# Reading a nanobody interface on tRNA(adenine(34)) deaminase

The starting design was a 113-residue nanobody seated against a helix and a neighboring strand of tRNA(adenine(34)) deaminase from Bacteroidota. All structures and binding changes described here were predicted by computation, and none was measured.

Target sequence: MKYRTISLLLVAIAVVGCNTSKKMNQNNYSLDSSTLSDGNNIENSKAELTEKDLKYLKQCLILAEDALMAGDEPFGSILVNQRDEVIATARNRVNEINVLAHPEIELAKWAAENLSEEERKNTTMYTSGEHCPMCATAHGWVKIGGLVYLHSSHQLGEWLKEFGVKDAPINFIPVEDLIKDADIKGPAKGDLIEDIKQLHKRYHQRK

Starting nanobody: DVQLQASGGGSVQAGGSLRLSCVASQNIDSFAFMGWYRQVPGSQRERVALIGNLFTDYAGSVEGRFTISRDNAKNSIYLQMNNLKPEDSAVYYCRAFDDNSYWGQGTQVTVSS

Folding the sequences together gives this model.
């Protein structure tokens, strides 16, 4: 018997800030200085979302709203191929099926079953929320070449605290720490962040 | 602006079939996806089926009974509804999406036991 309870000491903070929050700098926590992570000064070092990326993230927002209307958590995802064609969609179904029914898992499985390895490498997943570790590792195993997310896991964590929601039973790890060989962009900025936040708020205000 | 005209609703006994049609005022190739939604009074709209250029998706409650299809030459999508159940009774709406979301007028489907 050797686990002495020390493990909680080294698992530090999942310090991930969100650049889009007026009240938060989650992706900008940086271990050295908050000035590096200041949303105004450091933003130029992050991957830029294109107008096309924002178009696809709006589609993910629509799917997240569909999930909310169905009584599920407001998450939505799509796969876009090299020719800018949407080839698959999914939404959260955890209350319809089970707690593992995440859109990102469904799409990773779909891609493994329906696309060649080369096709997957040239495919991008767009999603309303940054992968949890389950989804991130599935994405990595399947070798989907790109990932674009609307809100970060850190942003969601801050929103859930604001809504009085109990912590998830897992530690969130930035997707860049779990997926080695994908082009990753996110979180988005601007009005889309407020829109998706409101969907999460509505979900947790339901009875 | 985009116009969507849904039709084909009606009354049918349980176990029967209906086919819904939705005609768009423009080439449907340009939409990211189109779909059918339904609404029962007092509830929110729910997605029934979705179709894009390369995919289809169905609500679990209708999978195997309903089929969405498209005809690009007629700028139309269809919903073939087989083995209808009383719980399928609703107003059915057509939707299209690109940068914006567009809704057609509803068509009533009534399934009697």
């Amino acid at each position: 018997m050797k686990y002495r309870t020390i493990s909680l000491l080294l698992v530090a903070i999942a310090v991930v800030g969100c650049n889009t929050s007026k009240k938060m700098n989650q992706n900008n926590y940086s271990l050295d200085s908050s000035t590096l992570s200041d949303g105004n000064n450091i933003e130029n070092s992050k991957a830029e979302l294109t107008e096309k990326d924002l178009k696809y993230l709006k589609q993910c927002l629509i799917l997240a709203e569909d999930a909310l209307m169905a009584g599920d958590e407001p998450f939505g995802s799509i796969l876009v191929n090299q020719r800018d064609e949407v080839i698959a969609t999914a939404r959260n179904r955890v209350n319809e099926i089970n707690v593992l029914a995440h859109p990102e898992i469904e799409l990773a499985k779909w891609a493994a079953e329906n696309l060649s390895e080369e096709e997957r490498k040239n495919t991008t997943m767009y999603t309303s929320g940054e992968h949890c570790p389950m989804c991130a590792t599935a994405h990595g195993w399947v070798k989907i070449g790109g990932l674009v997310y609307l809100h970060s896991s850190h942003q969601l964590g801050e929103w859930l605290k604001e809504f009085g929601v109990k912590d998830a039973p897992i530690n969130f790890i930035p997707v860049e720490d779990l997926i080695k060989d994908a082009d990753i962009k996110g979180p988005a900025k601007g009005d889309l962040i407020e829109d998706i936040k409101q969907l999460h708020k509505r979900y947790h205000q339901r009875k | 602006d985009v116009q969507l005209q849904a039709s084909g609703g009606g009354s049918v006994q349980a176990g029967g079939s209906l086919r819904l049609s939705c005609v768009a005022s423009q080439n449907i190739d340009s939409f990211a996806f189109m779909g059918w939604y339904r609404q029962v009074p007092g509830s929110q709209r729910e997605r029934v089926a979705l179709i894009g250029n390369l995919f289809t998706d169905y609500a679990g409650s209708v999978e195997g009974r309903f089929t969405i299809s498209r005809d690009n030459a007629k700028n139309s999508i269809y919903l073939q509804m087989n083995n209808l159940k009383p719980e399928d009774s609703a107003v059915y709406y057509c939707r299209a999406f690109d940068d914006n979301s567009y809704w057609g007028q509803g068509t009533q489907v009534t399934v009697s036991s």

Residues are numbered sequentially along each chain, not by an antibody scheme, and mutations always refer to the binder.

On the target helix, the binder's A32 and F33 in CDR1 rested against Q59, while F97 in CDR3 lay across K58, Q59 and I62. Target D66 made a hydrogen bond with binder Y37 and salt bridges with binder R47 and R95, and the binder's framework Q44 met target M69. CDR2 covered the target strand and the loop leading into it, placing L54 against E85 and I87, and F55 against V86 and T89.

## The CDR2 flank and the target helix

D57Y, in CDR2, ranked lower than the starting design, which remained the running best. The aspartate had no steady target contact, and the tyrosine mutant could not be placed reliably. A small acid had become a bulky aromatic, but no specific lost contact explained the result.

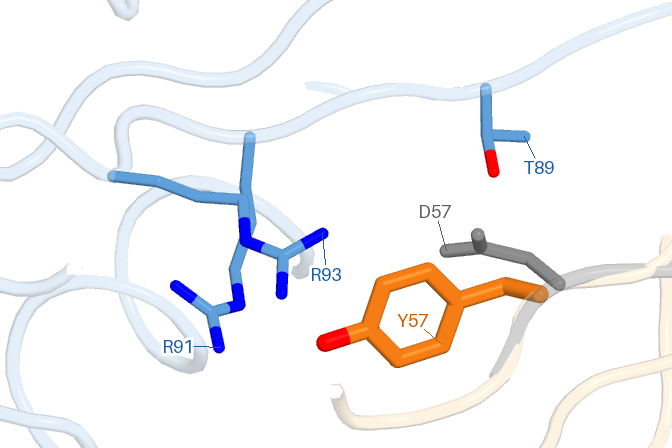
D57Y overlaid on the earlier pose near target T89, R91 and R93, with the old side chain in gray, the new one in orange and target residues in blue. Throughout, dashed lines are the polar contacts of just the one model drawn; the text follows the consensus of the predictions, so the two can differ.

F33M+N53K+R95P improved predicted binding and became the running best. The pose shifted, with the flexible methionine in CDR1 packing on target Q59 as the phenylalanine had. Position 53 in CDR2 had no steady contact before or after. In CDR3, proline gave up the arginine's packing on target I62 and its salt bridge with D66. That bridge was evidently dispensable in this combination, though no single mutation could be credited with the gain.

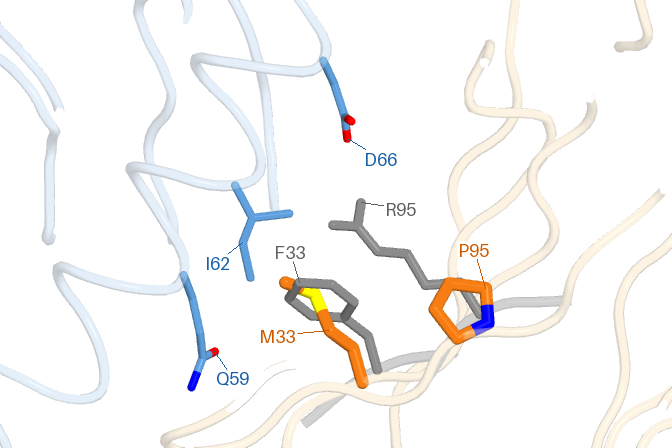
F33M and R95P beside target Q59, I62 and D66.

## CDR2 along the target strand

L54F+F55Y produced a large predicted loss and was dropped. The original CDR2 pair had covered target E85, V86, I87 and T89, whereas the mutant had no dependable pose. Both side chains grew, so crowding of this largely nonpolar patch was a plausible cause.

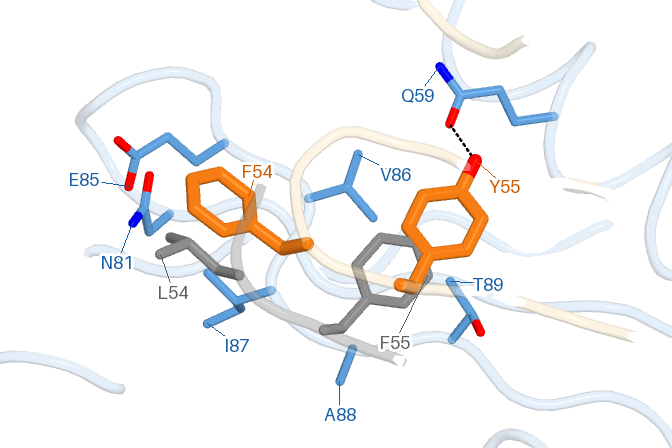
L54F+F55Y with the target stretch from E85 to T89.

F55L+D57N+F97Y ranked far below the running best. In that design, binder F55 packed on target V86 and T89, binder F97 lay on target I62, and binder D57 had come to hydrogen-bond with target T89. The mutant's placement was uncertain, and because it altered helix and strand contacts together, the cause could not be narrowed down.

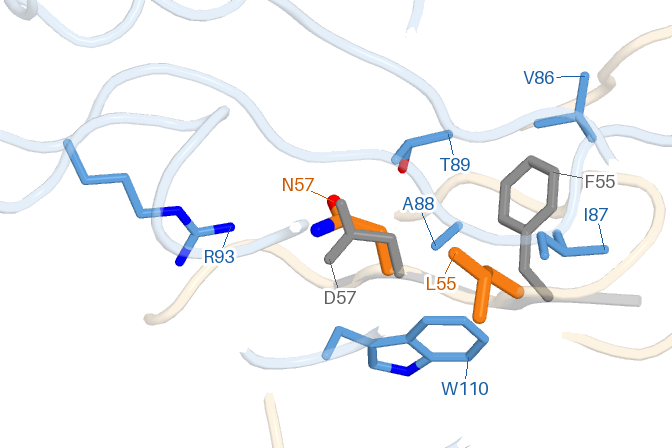
F55L and D57N superimposed on the earlier pose, near target V86, I87 and T89.

With L54F+D99Q, predicted affinity decreased sharply. Binder L54 had packed on target E85 and I87, while D99 in CDR3 only grazed target K55 and K58. No reliable pose emerged. L54F had now appeared in two large losses, suggesting that a ring fitted poorly there, although it was never tested alone.

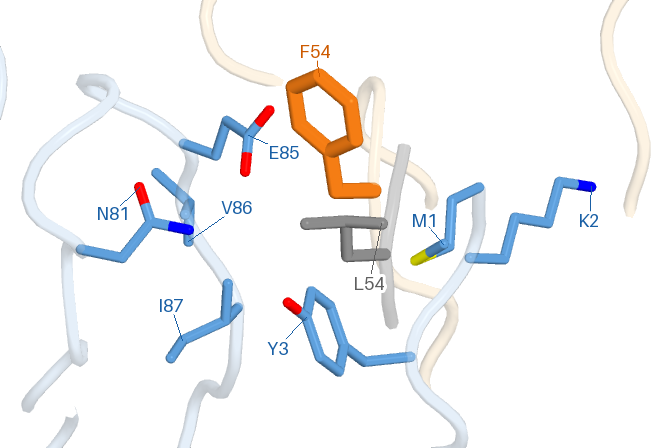
L54F among target Y3, E85, V86 and I87.

L54V gave a predicted gain and was carried forward. Valine kept the packing on target E85 and I87 and, in a shifted pose, added packing and a backbone-to-backbone hydrogen bond with target Y3. The backbones of binder T56 and target T5 also paired, and binder D98 gained a backbone hydrogen bond to target Q59, while binder R47 lost its packing on target D66. Valine is shorter than leucine and favors an extended backbone, which may have helped CDR2 lie alongside the target's N-terminal segment.

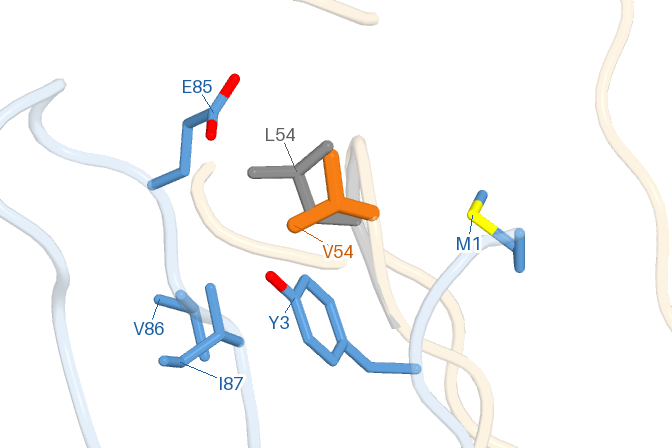
L54V near target Y3, E85 and I87, with the old binder laid onto the new pose.

L50S+K53T+F55L greatly reduced predicted binding relative to the new running best. Binder L50 had only brushed target L63 and T89, and binder K53 had been similarly marginal at target M1 and E85. Binder F55, however, had packed across target V86, I87 and T89. Losing that broad aromatic surface was a reasonable suspect, but the mutant could not be positioned with confidence, and the other mutations may have contributed.

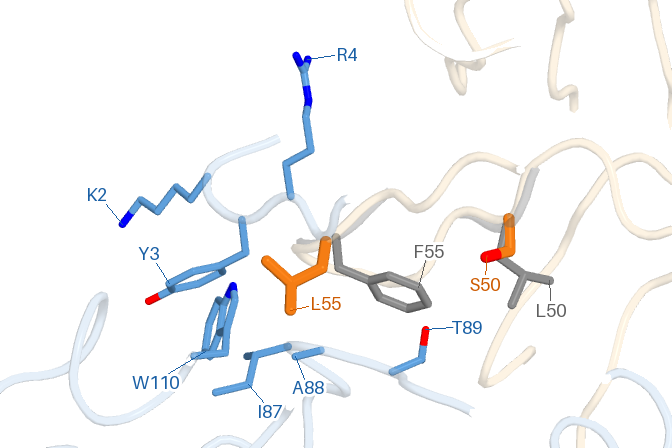
F55L and L50S overlaid on the earlier pose, with target Y3, I87, A88 and T89.

L50R alone ranked far lower. It replaced the leucine's light contact with target L63 and T89 and left no trustworthy pose. A long, charged side chain may have been hard to accommodate between the helix and the strand. Even a residue that makes little contact can have limited room for change.

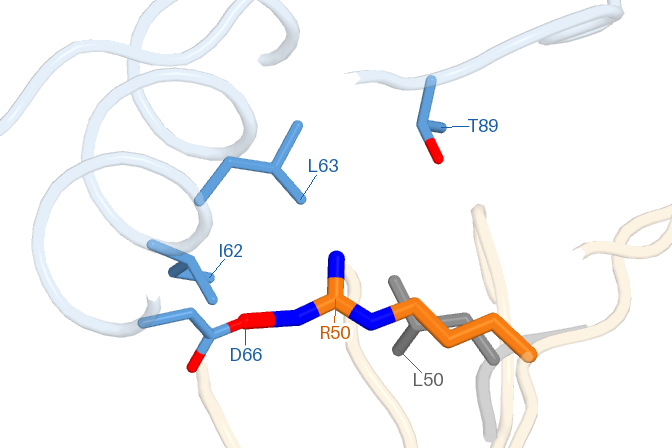
L50R with target I62, L63, D66 and T89.

## CDR1 at the helix and the neighboring loops

M33F+K53N, which restored two starting residues, was expected to hurt considerably. Phenylalanine still packed on target Q59, while asparagine lost the lysine's faint contact with target M1 and E85. The pose moved, and CDR2 lost the packing of V54 on target Y3, the backbone bond from T56 to target T5, and the hydrogen bond from D57 to target T89. M33, K53 or both therefore seemed to support a pose that served other residues.

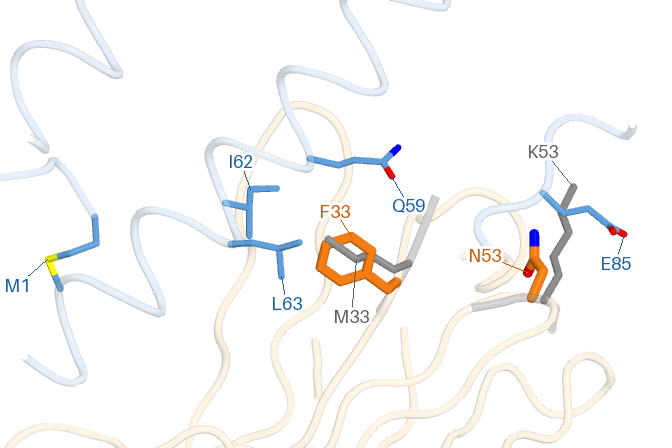
M33F+K53N near target M1, Q59, I62 and E85.

Predicted affinity decreased with M33I+L50G. Isoleucine retained the contact with target Q59 and also reached V86, but glycine gave up the leucine's slight touch on target L63 and T89. As the pose shifted, binder V54 lost its packing on target Y3. Binder R47 also moved clear of the like charges of target R91 and R93, yet that apparent relief did not yield a net gain.

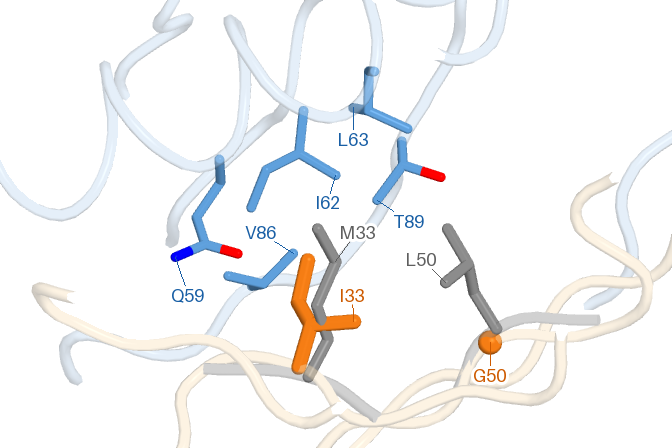
M33I+L50G beside target Q59, L63, V86 and T89.

A32F+T56M+S101E brought a large predicted loss. Previously, binder A32 had rested on target Q59, binder T56 had packed on target M1 and paired with the backbone of T5, and S101 in CDR3 had skimmed target I62. All three side chains became larger and one became charged, but without a credible pose the contacts could not show which change mattered.

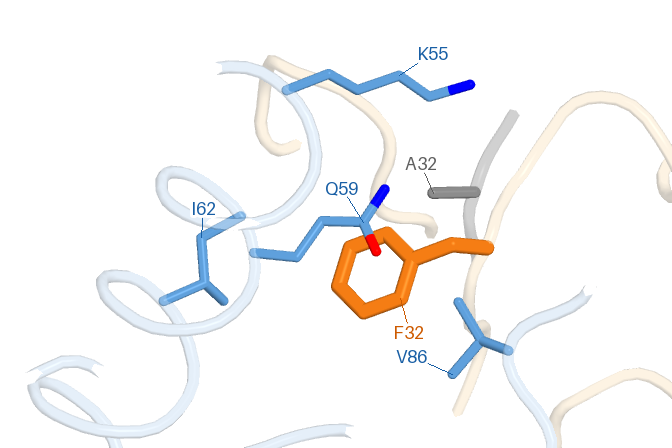
A32F with target K55, Q59, I62 and V86.

D57N+D98S also ranked far lower, leaving the L54V design as the running best. Binder D57 had packed on target T5 and hydrogen-bonded to T89, and binder D98 had made a backbone hydrogen bond to target Q59. The mutant's position was unresolved. Both replacements remained polar but removed a negative charge, so charge or hydrogen-bond geometry may have mattered at either site.

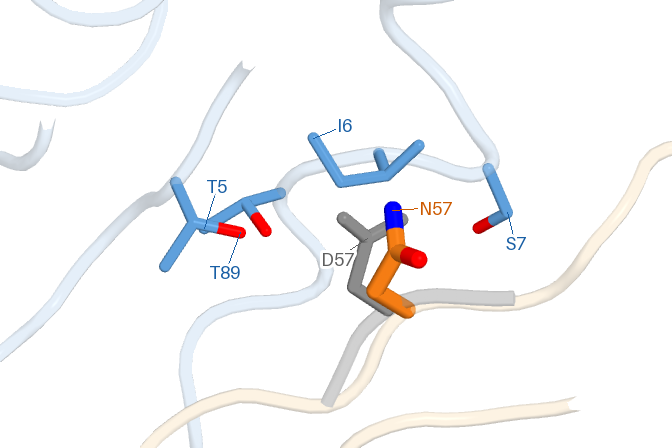
D57N near target T5, I6, S7 and T89.

D29S+A32I delivered a large predicted gain and became the running best. Within CDR1, position 29 made no steady contact as either residue. Isoleucine at 32 packed on target K55, Y56 and Q59, where alanine had reached only Q59. Elsewhere, binder R47 regained its packing on target D66, and binder D99 settled against target K55. The branched hydrocarbon probably filled space beside the tyrosine ring and the lysine's nonpolar stem, although its effect was not separated from that of D29S.

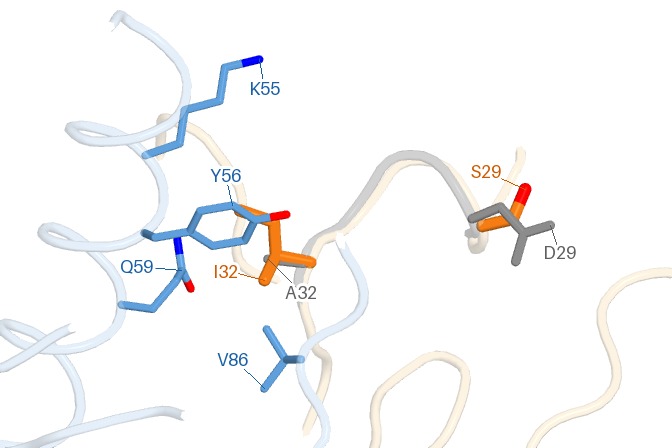
D29S+A32I with target K55, Y56, Q59 and V86.

## CDR2 and the CDR3 contact on the helix

T56S+Y58S+F97M reduced predicted binding and was not kept. Binder T56 by then only grazed target Y3, and serine restored the backbone pairing with target T5. Serine at 58 made a backbone hydrogen bond to target S7, where tyrosine had lacked a steady partner. Methionine at 97 packed on target I62, as phenylalanine had. These contacts did not explain the loss: added hydrogen bonds were no guarantee of a higher rank.

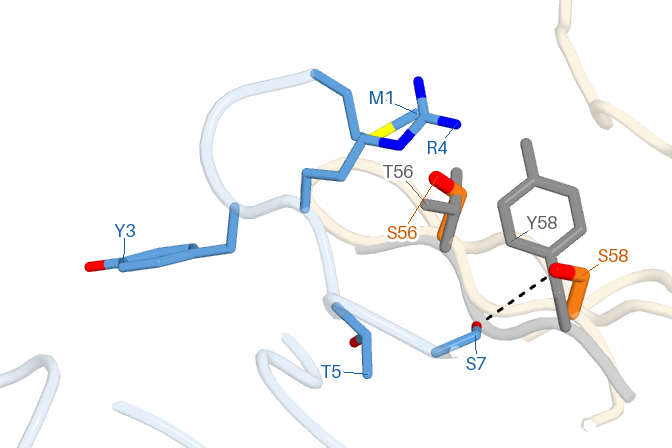
T56S and Y58S alongside target Y3, R4, T5 and S7.

For F55Y+F97V, predicted affinity fell steeply. Binder F55 had covered target V86, I87 and T89, and binder F97 had rested on target I62. The mutant could not be placed with any certainty. Burying a new hydroxyl against the strand could have been costly, as could shortening the side chain that reached the helix.

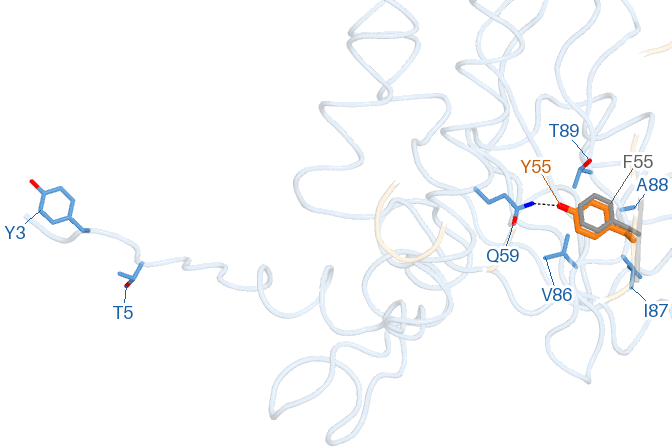
F55Y near target V86, I87, A88 and T89.

## The interface as a whole

The best design overall carried D29S+A32I+F33M+N53K+L54V+R95P. It ranked far higher than the start, and its interface was predicted with confidence.

Final nanobody: DVQLQASGGGSVQAGGSLRLSCVASQNISSFIMMGWYRQVPGSQRERVALIGKVFTDYAGSVEGRFTISRDNAKNSIYLQMNNLKPEDSAVYYCPAFDDNSYWGQGTQVTVSS

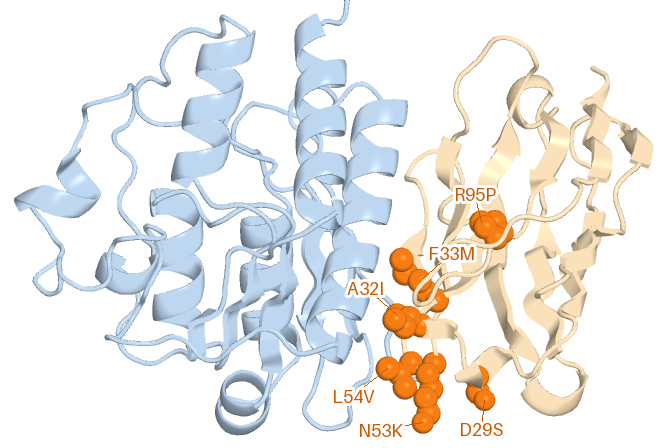
The final complex, with the target in pale blue, the binder in pale orange and side chains that differ from the start as orange spheres.

Along the target helix, the predictions favored nonpolar binder side chains: I32 against K55, Y56 and Q59, M33 against Q59, and F97 against I62. Polar contacts surrounded them. The binder's Y37 and R47 held target D66, its D98 and D99 made backbone hydrogen bonds to target Q59 and K58, and its E63 formed a salt bridge with target R4.

Along the target strand, the predictions favored a compact valine at binder position 54 against E85 and I87, the only gain traced to a single mutation. They also favored designs that kept phenylalanine at 55 over V86, I87 and T89, and aspartate at 57 as a hydrogen-bond partner for T89.

The clearest things to avoid were arginine at binder position 50 and tyrosine at 57, each a predicted loss on its own. Phenylalanine at 32 or 54, asparagine at 57 and replacements for F55 or F97 appeared only in lower-ranked combinations, so the case against each was less direct.